Q: The target is a DNA-binding transcriptional regulator of the ArsR family from Methanococcus voltae, possibly one domain of it.

Its sequence: MLKYEKKVEKKRNDEIKDFGELEVEMCQEHPENQVHIQKAIESLPDNEEISEMANYFTALSEPNRLKILFILKNGEYCPCELSSVLKCTKSALSHQLRILRDKNLIKSRKDGKFVYYSIKDSKICEILEKIIKK

The starting 77-residue minibinder: DFSGLSDDERWELFLDLFADAFELYMRFKEARRRGDSRAADAYLAAAAAVMRRSLRAYFGDISERRFRDFMRRLRNS

In silico complex, binder last:
Amino acid sequence: MLKYEKKVEKKRNDEIKDFGELEVEMCQEHPENQVHIQKAIESLPDNEEISEMANYFTALSEPNRLKILFILKNGEYCPCELSSVLKCTKSALSHQLRILRDKNLIKSRKDGKFVYYSIKDSKICEILEKIIKK
Amino acid sequence: DFSGLSDDERWELFLDLFADAFELYMRFKEARRRGDSRAADAYLAAAAAVMRRSLRAYFGDISERRFRDFMRRLRNS
């Protein structure tokens, strides 16, 4: 019993190094506590949803990205239009658009040789509206 | 305390608290930019407290590890 308790404590400490690490320690055998595992599963909100909320929060915290999102809240825009409104270079805009797309805040569609950007889903618009009303 | 709220009511509470936390976070970013480390620490701590309540309102209890990772991403952005 004491050896198992120390082994569990050591395993937990290794898990604390999770994010940003290239490699973590993994069990070689099946889980040791089925009740503990099931309890953890039942307590999870959707893991992707919480991660998405972190992405939204961090993406919204940069003023130029926030301006892009406020423009896109009103409809679809191409990069030329965005660059003109924001009075920035296409290179600077491309960087911001890539970040927003990688964080799942915007989507694109092609129409011939033009590309148009828009807000990815209505939850983002609801968040933006709450931020504006302040 | 969120007992008795519908899903729509929990979502609205989440949005209200999210917006409050976001305002405090923007004040943190401004204080950090001007070199006011005491104010920056205070704003970030306040943003964290409000954000924890925001996430709890809709998603329920979250692990300390997940919340710590969430806040780390905010602090480094």
């Amino acid at each position: 019993m004491l050896k198992y308790e120390k082994k569990v404590e050591k395993k937990r400490n290794d898990e604390i190094k999770d994010f940003g690490e290239l490699e973590v320690e993994m069990c070689q055998e099946h889980p040791e506590n089925q009740v503990h595992i099931q309890k953890a599963i039942e307590s999870l909100p959707d893991n992707e949803e919480i991660s998405e909320m972190a992405n939204y929060f961090t993406a919204l915290s940069e003023p130029n990205r926030l301006k892009i999102l406020f423009i896109l809240k009103n409809g679809e825009y191409c990069p030329c239009e965005l660059s003109s409104v924001l009075k920035c270079t296409k290179s600077a805009l491309s960087h911001q658009l890539r970040i927003l797309r990688d964080k799942n805040l915007i989507k694109s569609r092609k129409d011939g040789k033009f590309v148009y950007y828009s807000i990815k889903d209505s939850k983002i618009c609801e968040i933006l509206e709450k931020i504006i009303k302040k | 305390d969120f007992s008795g709220l519908s899903d729509d009511e929990r979502w609205e509470l989440f949005l209200d608290l999210f917006a409050d936390a976001f305002e405090l976070y923007m004040r943190f970013k401004e204080a950090r930019r001007r070199g006011d480390s005491r104010a920056a620490d205070a704003y970030l701590a306040a943003a964290a407290a409000v954000m924890r309540r925001s996430l709890r309102a809709y998603f329920g209890d979250i692990s300390e590890r997940r919340f710590r990772d969430f806040m780390r991403r905010l602090r480094n952005s």

Where do they meet?

A: On a mostly helical target surface, where Met53, Phe57, Leu60, Ile127 and Ile131 lie among polar and charged residues. All structures and binding changes here are computed, not measured.

Q: The first step is Tyr25Gln/Ile62Phe. In the binder's first helix, Tyr25 rests on target Phe57 and Ser61; Ile62, in a loop, meets target Ile50. Is the target held more firmly?

A: No, far less firmly, by prediction, and no reliable pose emerges. Losing the ring beside Phe57 or crowding Ile50 could be responsible.

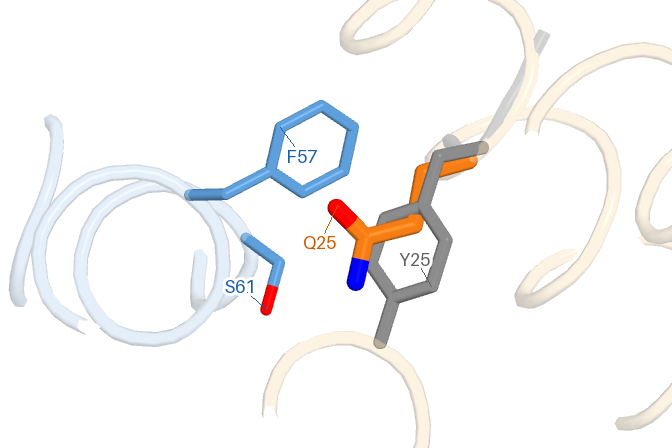
Tyr25Gln overlaid on the earlier pose near target Phe57 and Ser61, with the old side chain gray, the new orange and target residues blue. The close-ups each come from a single predicted structure, whose polar contacts are dashed; the text counts only contacts that most of the models share.

Q: In Glu12Gln/Asp16Ile/Lys29Asn/Arg73Glu, the first two originals form salt bridges with target Lys130. Lys29 grazes target Ser61, and third-helix Arg73 skims target Ala54, Asn55 and Thr58. Would the binder lose grip?

A: Yes, its predicted grip loosens greatly, leaving its placement uncertain. Removing both acidic partners of Lys130 is one possible cause.

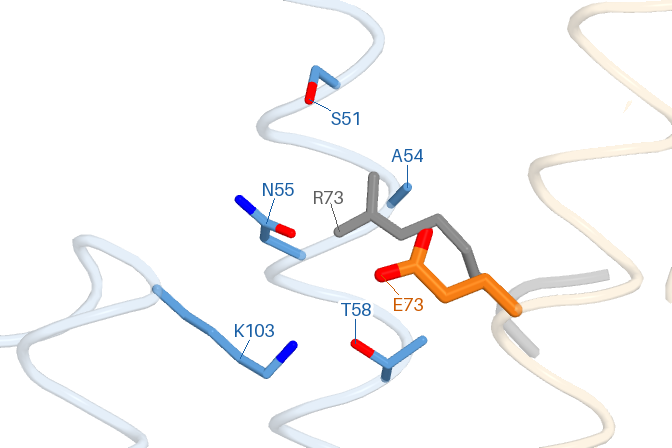
Arg73Glu overlaid on the earlier pose near target Ala54, Asn55 and Thr58.

Q: Trp11 lies against target Lys123 and hydrogen-bonds to target Glu126, while Met26 touches target Ser61. Does Trp11Phe/Met26Arg/Arg73Ala reduce affinity?

A: Yes, predicted affinity falls sharply, with no dependable pose. Phenylalanine cannot donate tryptophan's hydrogen bond, but the three effects cannot be separated.

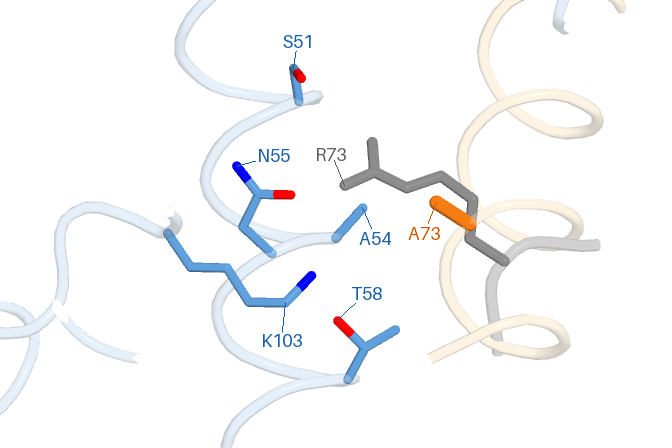
Arg73Ala overlaid on the earlier pose near target Ala54, Asn55 and Thr58.

Q: Phe22, in the first helix, covers target Phe57, Leu60, Ser61 and Ile131; Glu23 has no lasting contact. What does Phe22Glu/Glu23Leu do to affinity?

A: Reduces it greatly in the prediction, and no clear pose forms. Burying a negative charge in that oily patch is probably costly.

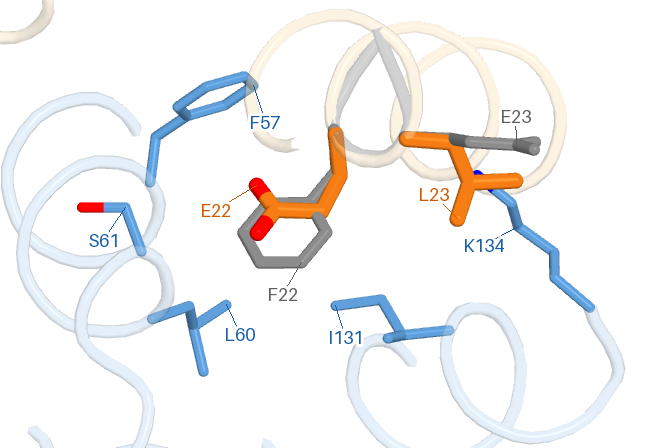
Phe22Glu/Glu23Leu overlaid on the earlier pose near target Phe57, Leu60 and Ile131.

Q: Any penalty from Phe14Val/Ala21Asp/Leu55Pro/Phe70Leu? Phe14 and, faintly, Leu55 touch target Met53; Ala21 meets target Phe57; third-helix Phe70 spans both and target Ala54.

A: Yes, a large predicted penalty, without a trustworthy pose. Two rings vanish, a charge arrives beside Phe57 and proline enters the second helix; any could hurt.

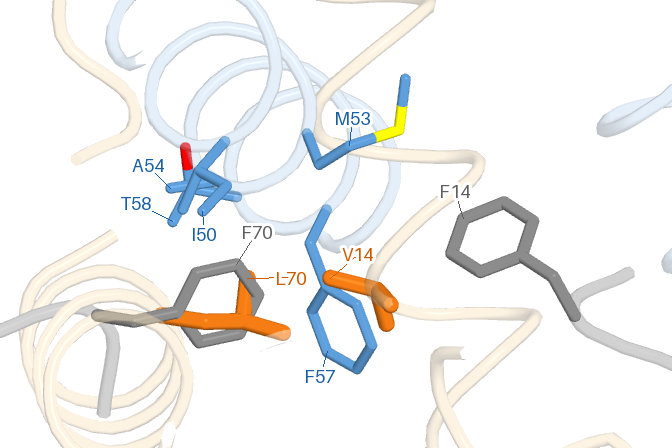
Phe70Leu and Phe14Val overlaid on the earlier pose near target Met53, Ala54 and Phe57.

Q: Third-helix Leu74 sits against target Phe57 and Thr58. Does Glu23Pro/Leu74Ala hold the target more firmly than the running best, still the starting design?

A: No, less firmly, as modelled. Ala74 only brushes those residues, and Phe22 loses target Ser61. Pro23 makes no steady contact but may distort the first helix, so alanine need not be the cause.

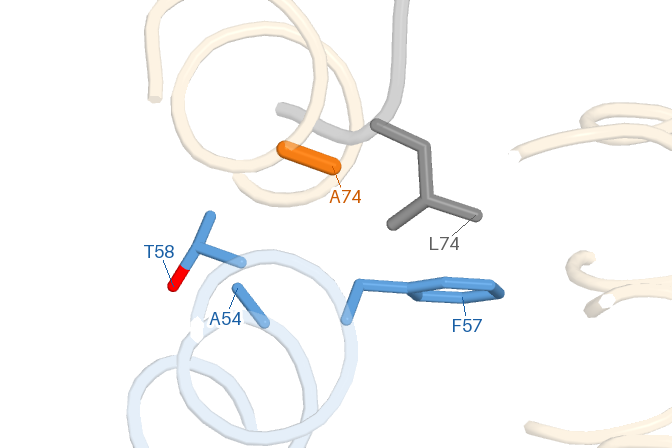
Leu74Ala beside target Ala54, Phe57 and Thr58.

Q: Arg66, in the third helix, just reaches target Leu44, Pro45 and Asn47. Would Arg66Gln loosen the grip?

A: No, the predicted grip tightens, making this the running best. Gln66 nestles against Pro45 and hydrogen-bonds to its backbone and to Asn47. The shorter, neutral amide seems to suit this edge.

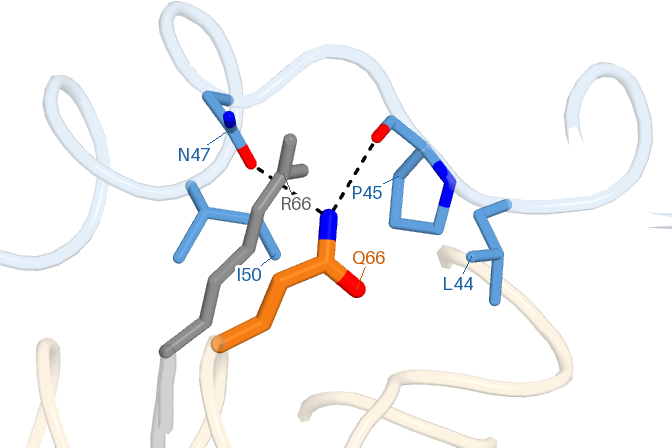
Arg66Gln beside target Leu44, Pro45 and Asn47.

Q: Does Phe22Leu/Glu23Ala, replacing the ring on target Phe57, Leu60, Ser61 and Ile131 and its noncontacting neighbor, reduce affinity?

A: No, predicted affinity increases, and both mutations are kept. Leu22 retains all four partners, Asp16 gains a salt bridge to target Lys134, and Met26 reaches target Pro63. Leucine apparently suffices, though helix-friendly alanine may share the credit.

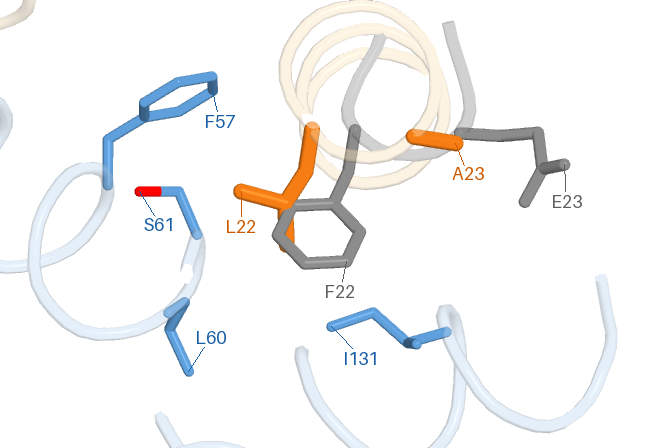
Phe22Leu/Glu23Ala near target Phe57, Leu60, Ser61 and Ile131.

Q: First-helix Leu15 lies against target Glu126, Ile127 and Lys130. What does Leu15Trp do to affinity?

A: Reduces it sharply, by prediction. Trp15 trades Glu126 for target Met53, while Trp11 loses target Lys123 and Glu126. The larger ring may disturb its neighbor in this setting.

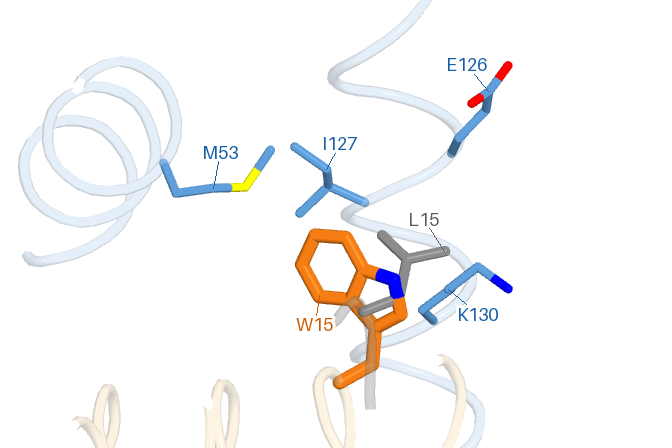
Leu15Trp among target Met53, Glu126, Ile127 and Lys130.

Q: Any penalty from Leu15Trp/Leu22His, which also replaces the leucine on target Phe57, Leu60, Ser61 and Ile131?

A: Yes, a large predicted one. His22 hydrogen-bonds to the Leu60 backbone, but the binder shifts, breaking the Trp11 bond to target Glu126 and the Asp16 bridge to target Lys134. Trp15 alone was already costly, so histidine cannot be singled out.

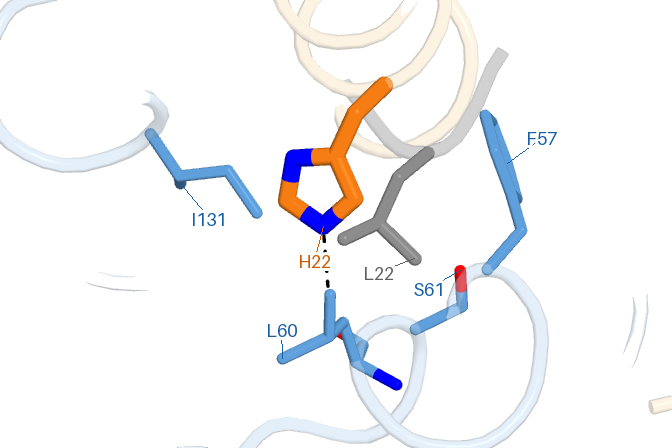
Leu22His beside target Phe57, Leu60, Ser61 and Ile131.

Q: Second-helix Phe59 covers target Pro45, Glu49, Ile50 and Met53. Does Leu15Phe/Ala21Gly/Phe59Ile, which also alters the contacts with target Ile127 and Phe57, bind more firmly?

A: No, far less firmly in the prediction, with no settled pose. Isoleucine may cover too little, and glycine may weaken the first helix.

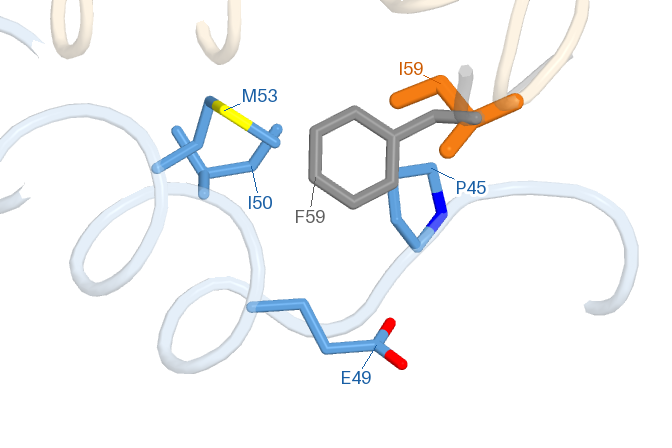
Phe59Ile overlaid on the earlier pose near target Pro45, Glu49, Ile50 and Met53.

Q: Leu15Trp/Arg27Lys pairs the leucine on target Glu126, Ile127 and Lys130 with a first-helix arginine lacking steady contact. Would it lose grip?

A: Yes, the predicted grip loosens greatly. Trp15 reaches target Met53, but the pose moves, and Trp11 and Asp16 lose target Glu126 and Lys134, respectively. Lys27 stays clear of the target, apparently offering no rescue.

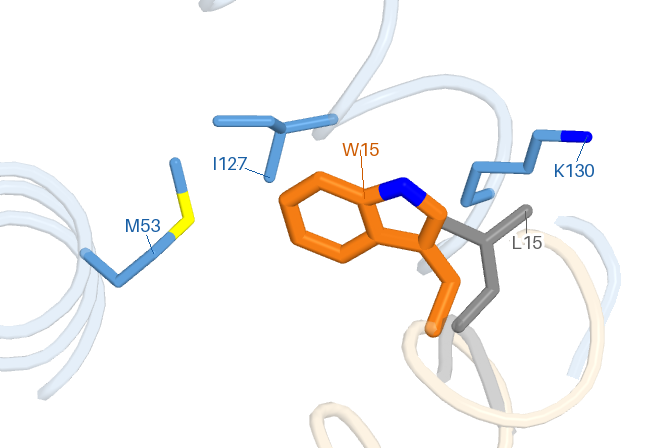
Leu15Trp near target Met53, Ile127 and Lys130, with the old binder overlaid on the new pose.

Q: Does Leu22His/Ser54Ala/Phe67Leu/Leu74Ala reduce affinity? Leu22 fills the patch around target Leu60, and Leu74 touches target Ala54 and Phe57. Binder Ser54 and Phe67, in the second and third helices, have no steady partners.

A: No, predicted affinity increases, giving a new running best. His22 hydrogen-bonds to the Leu60 backbone, and Ala74 keeps Phe57 while its backbone bonds to target Thr58. Leu15 loses target Ile127. The new bonds may help, but no mutation is isolated.

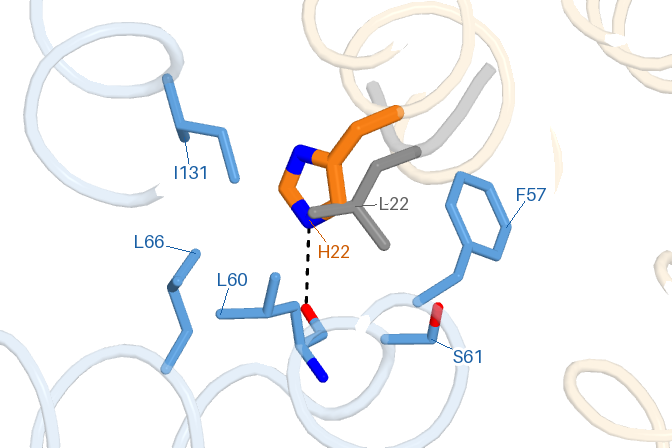
Leu22His beside target Phe57, Leu60 and Ile131.

Q: Leu15 now touches target Glu126 and Lys130, and Asp20 bridges to target Lys134. Leu55 grazes target Ile50, while Phe70 covers target Ile50, Met53, Ala54 and Phe57. What does Leu15Arg/Asp20Glu/Leu55Met/Phe70Leu do to affinity?

A: Reduces it greatly, as computed, leaving no credible pose. Arginine may repel Lys130, and leucine may underfill the space of Phe70.

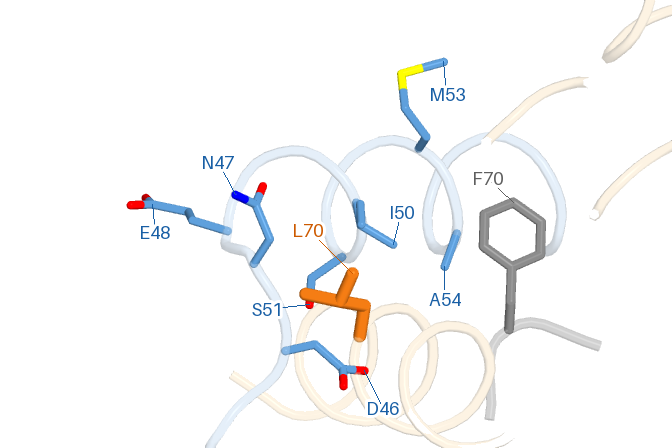
Phe70Leu overlaid on the earlier pose near target Ile50, Met53 and Ala54.

Q: Any penalty from Leu15Trp alone on this running best, where the leucine meets just target Glu126 and Lys130?

A: None predicted, and no bonus either, so it is not kept. Trp15 reaches target Met53, Ile127 and Lys130, perhaps filling room left by the leucine's retreat from Ile127. Trp11 again loses its bond to Glu126, so that loss alone cannot explain the earlier penalties.

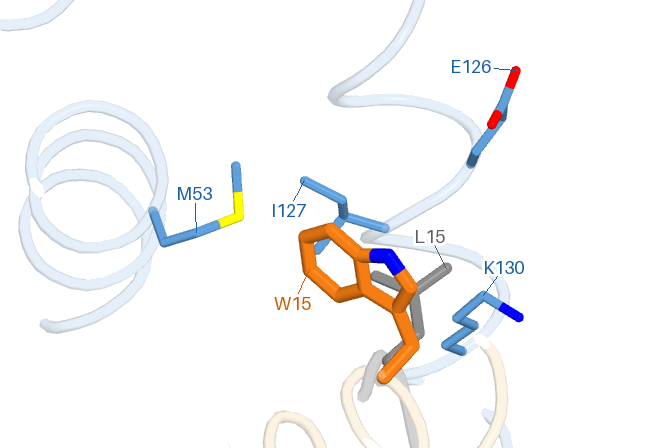
Leu15Trp among target Met53, Glu126, Ile127 and Lys130.

Q: Besides that leucine, Leu15Trp/Tyr58Gln/Arg73Gln replaces noncontacting Tyr58 in the second helix and Arg73, which rests on target Ala54. Is the target held more firmly?

A: Yes, more firmly by prediction, and this becomes the running best. Trp15 touches target Met53, Lys123, Ile127 and Lys130, while Gln73 hydrogen-bonds to target Asn55 and Thr58. Since Trp15 alone was neutral, the glutamines seem to matter, probably Gln73, as Gln58 makes no steady contact.

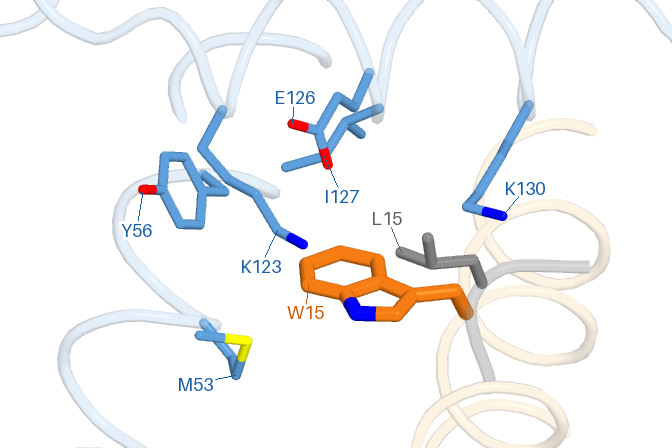
Leu15Trp among target Met53, Lys123, Ile127 and Lys130.

Q: Phe14 rests on target Met53, Asp20 pairs with target Lys134, and loop residue Ser63 has no steady partner. Would Phe14Leu/Asp20Thr/Ser63Ala loosen the grip?

A: Yes, the predicted grip loosens greatly, and the pose becomes uncertain. Giving up the ring or the salt bridge could explain it.

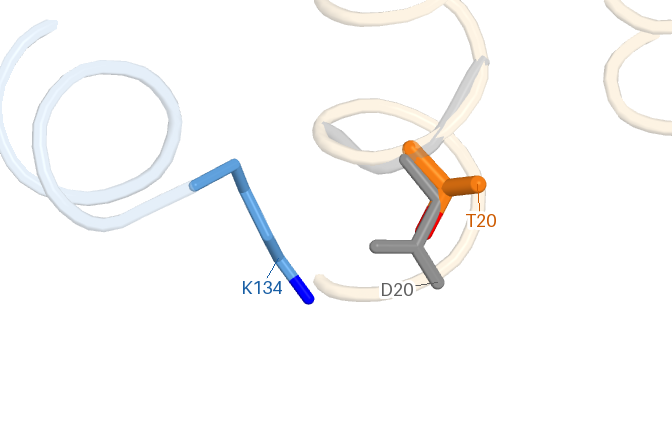
Asp20Thr overlaid on the earlier pose near target Lys134.

Q: Does Phe14Ile/His22Met reduce affinity? It replaces the ring on target Met53 and the histidine touching target Leu60 and Ile131.

A: Yes, predicted affinity drops steeply, with no reliable pose. Methionine cannot make histidine's bond to the Leu60 backbone, but leucine served there without it, which casts suspicion on losing Phe14.

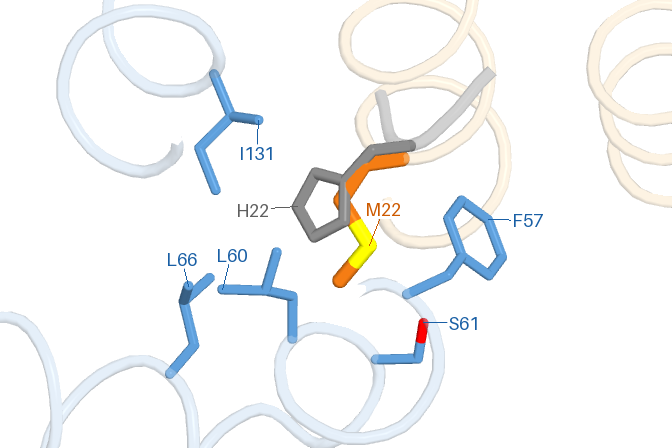
His22Met overlaid on the earlier pose near target Phe57, Leu60 and Ile131.

Q: Which design is best overall?

A: The one from the Leu15Trp/Tyr58Gln/Arg73Gln step, predicted to bind far better than the start, with a confidently modelled interface. It also carries Phe22His, Glu23Ala, Ser54Ala, Arg66Gln, Phe67Leu and Leu74Ala.

Its sequence: DFSGLSDDERWELFWDLFADAHALYMRFKEARRRGDSRAADAYLAAAAAVMRRALRAQFGDISERQLRDFMRQARNS

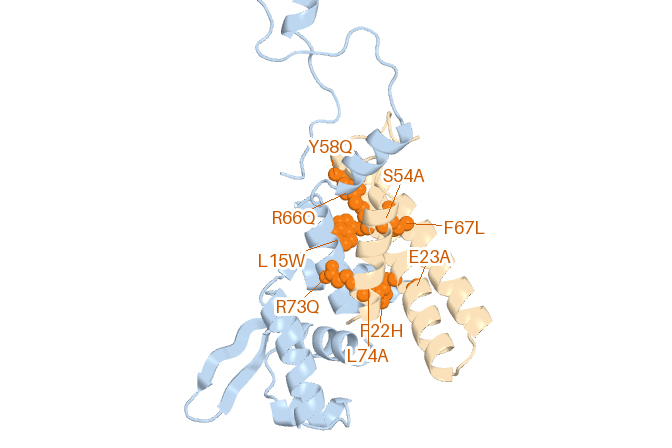
The final complex, target pale blue and binder pale orange, with side chains that differ from the start as orange spheres.

Q: What does this target want from a binder?

A: The predictions favor aromatic side chains at binder positions 14, 18, 25, 59 and 70, covering the patch around target Met53 and Phe57, though none was tested alone. Position 22 accepts leucine or, in the right surroundings, histidine bonding to the target Leu60 backbone. Tryptophan at 15 likewise depends on the rest of the design.

At the rim, they favor aspartates at 16 and 20 facing target Lys134, and glutamine at 73 beside target Asn55 and Thr58. Glutamine at 66 helped when introduced, although its contacts do not persist in the final model. They disfavor charges facing the oily patch, proline within helices and shrinking the aromatic cover, with the caution that those changes all came bundled with others.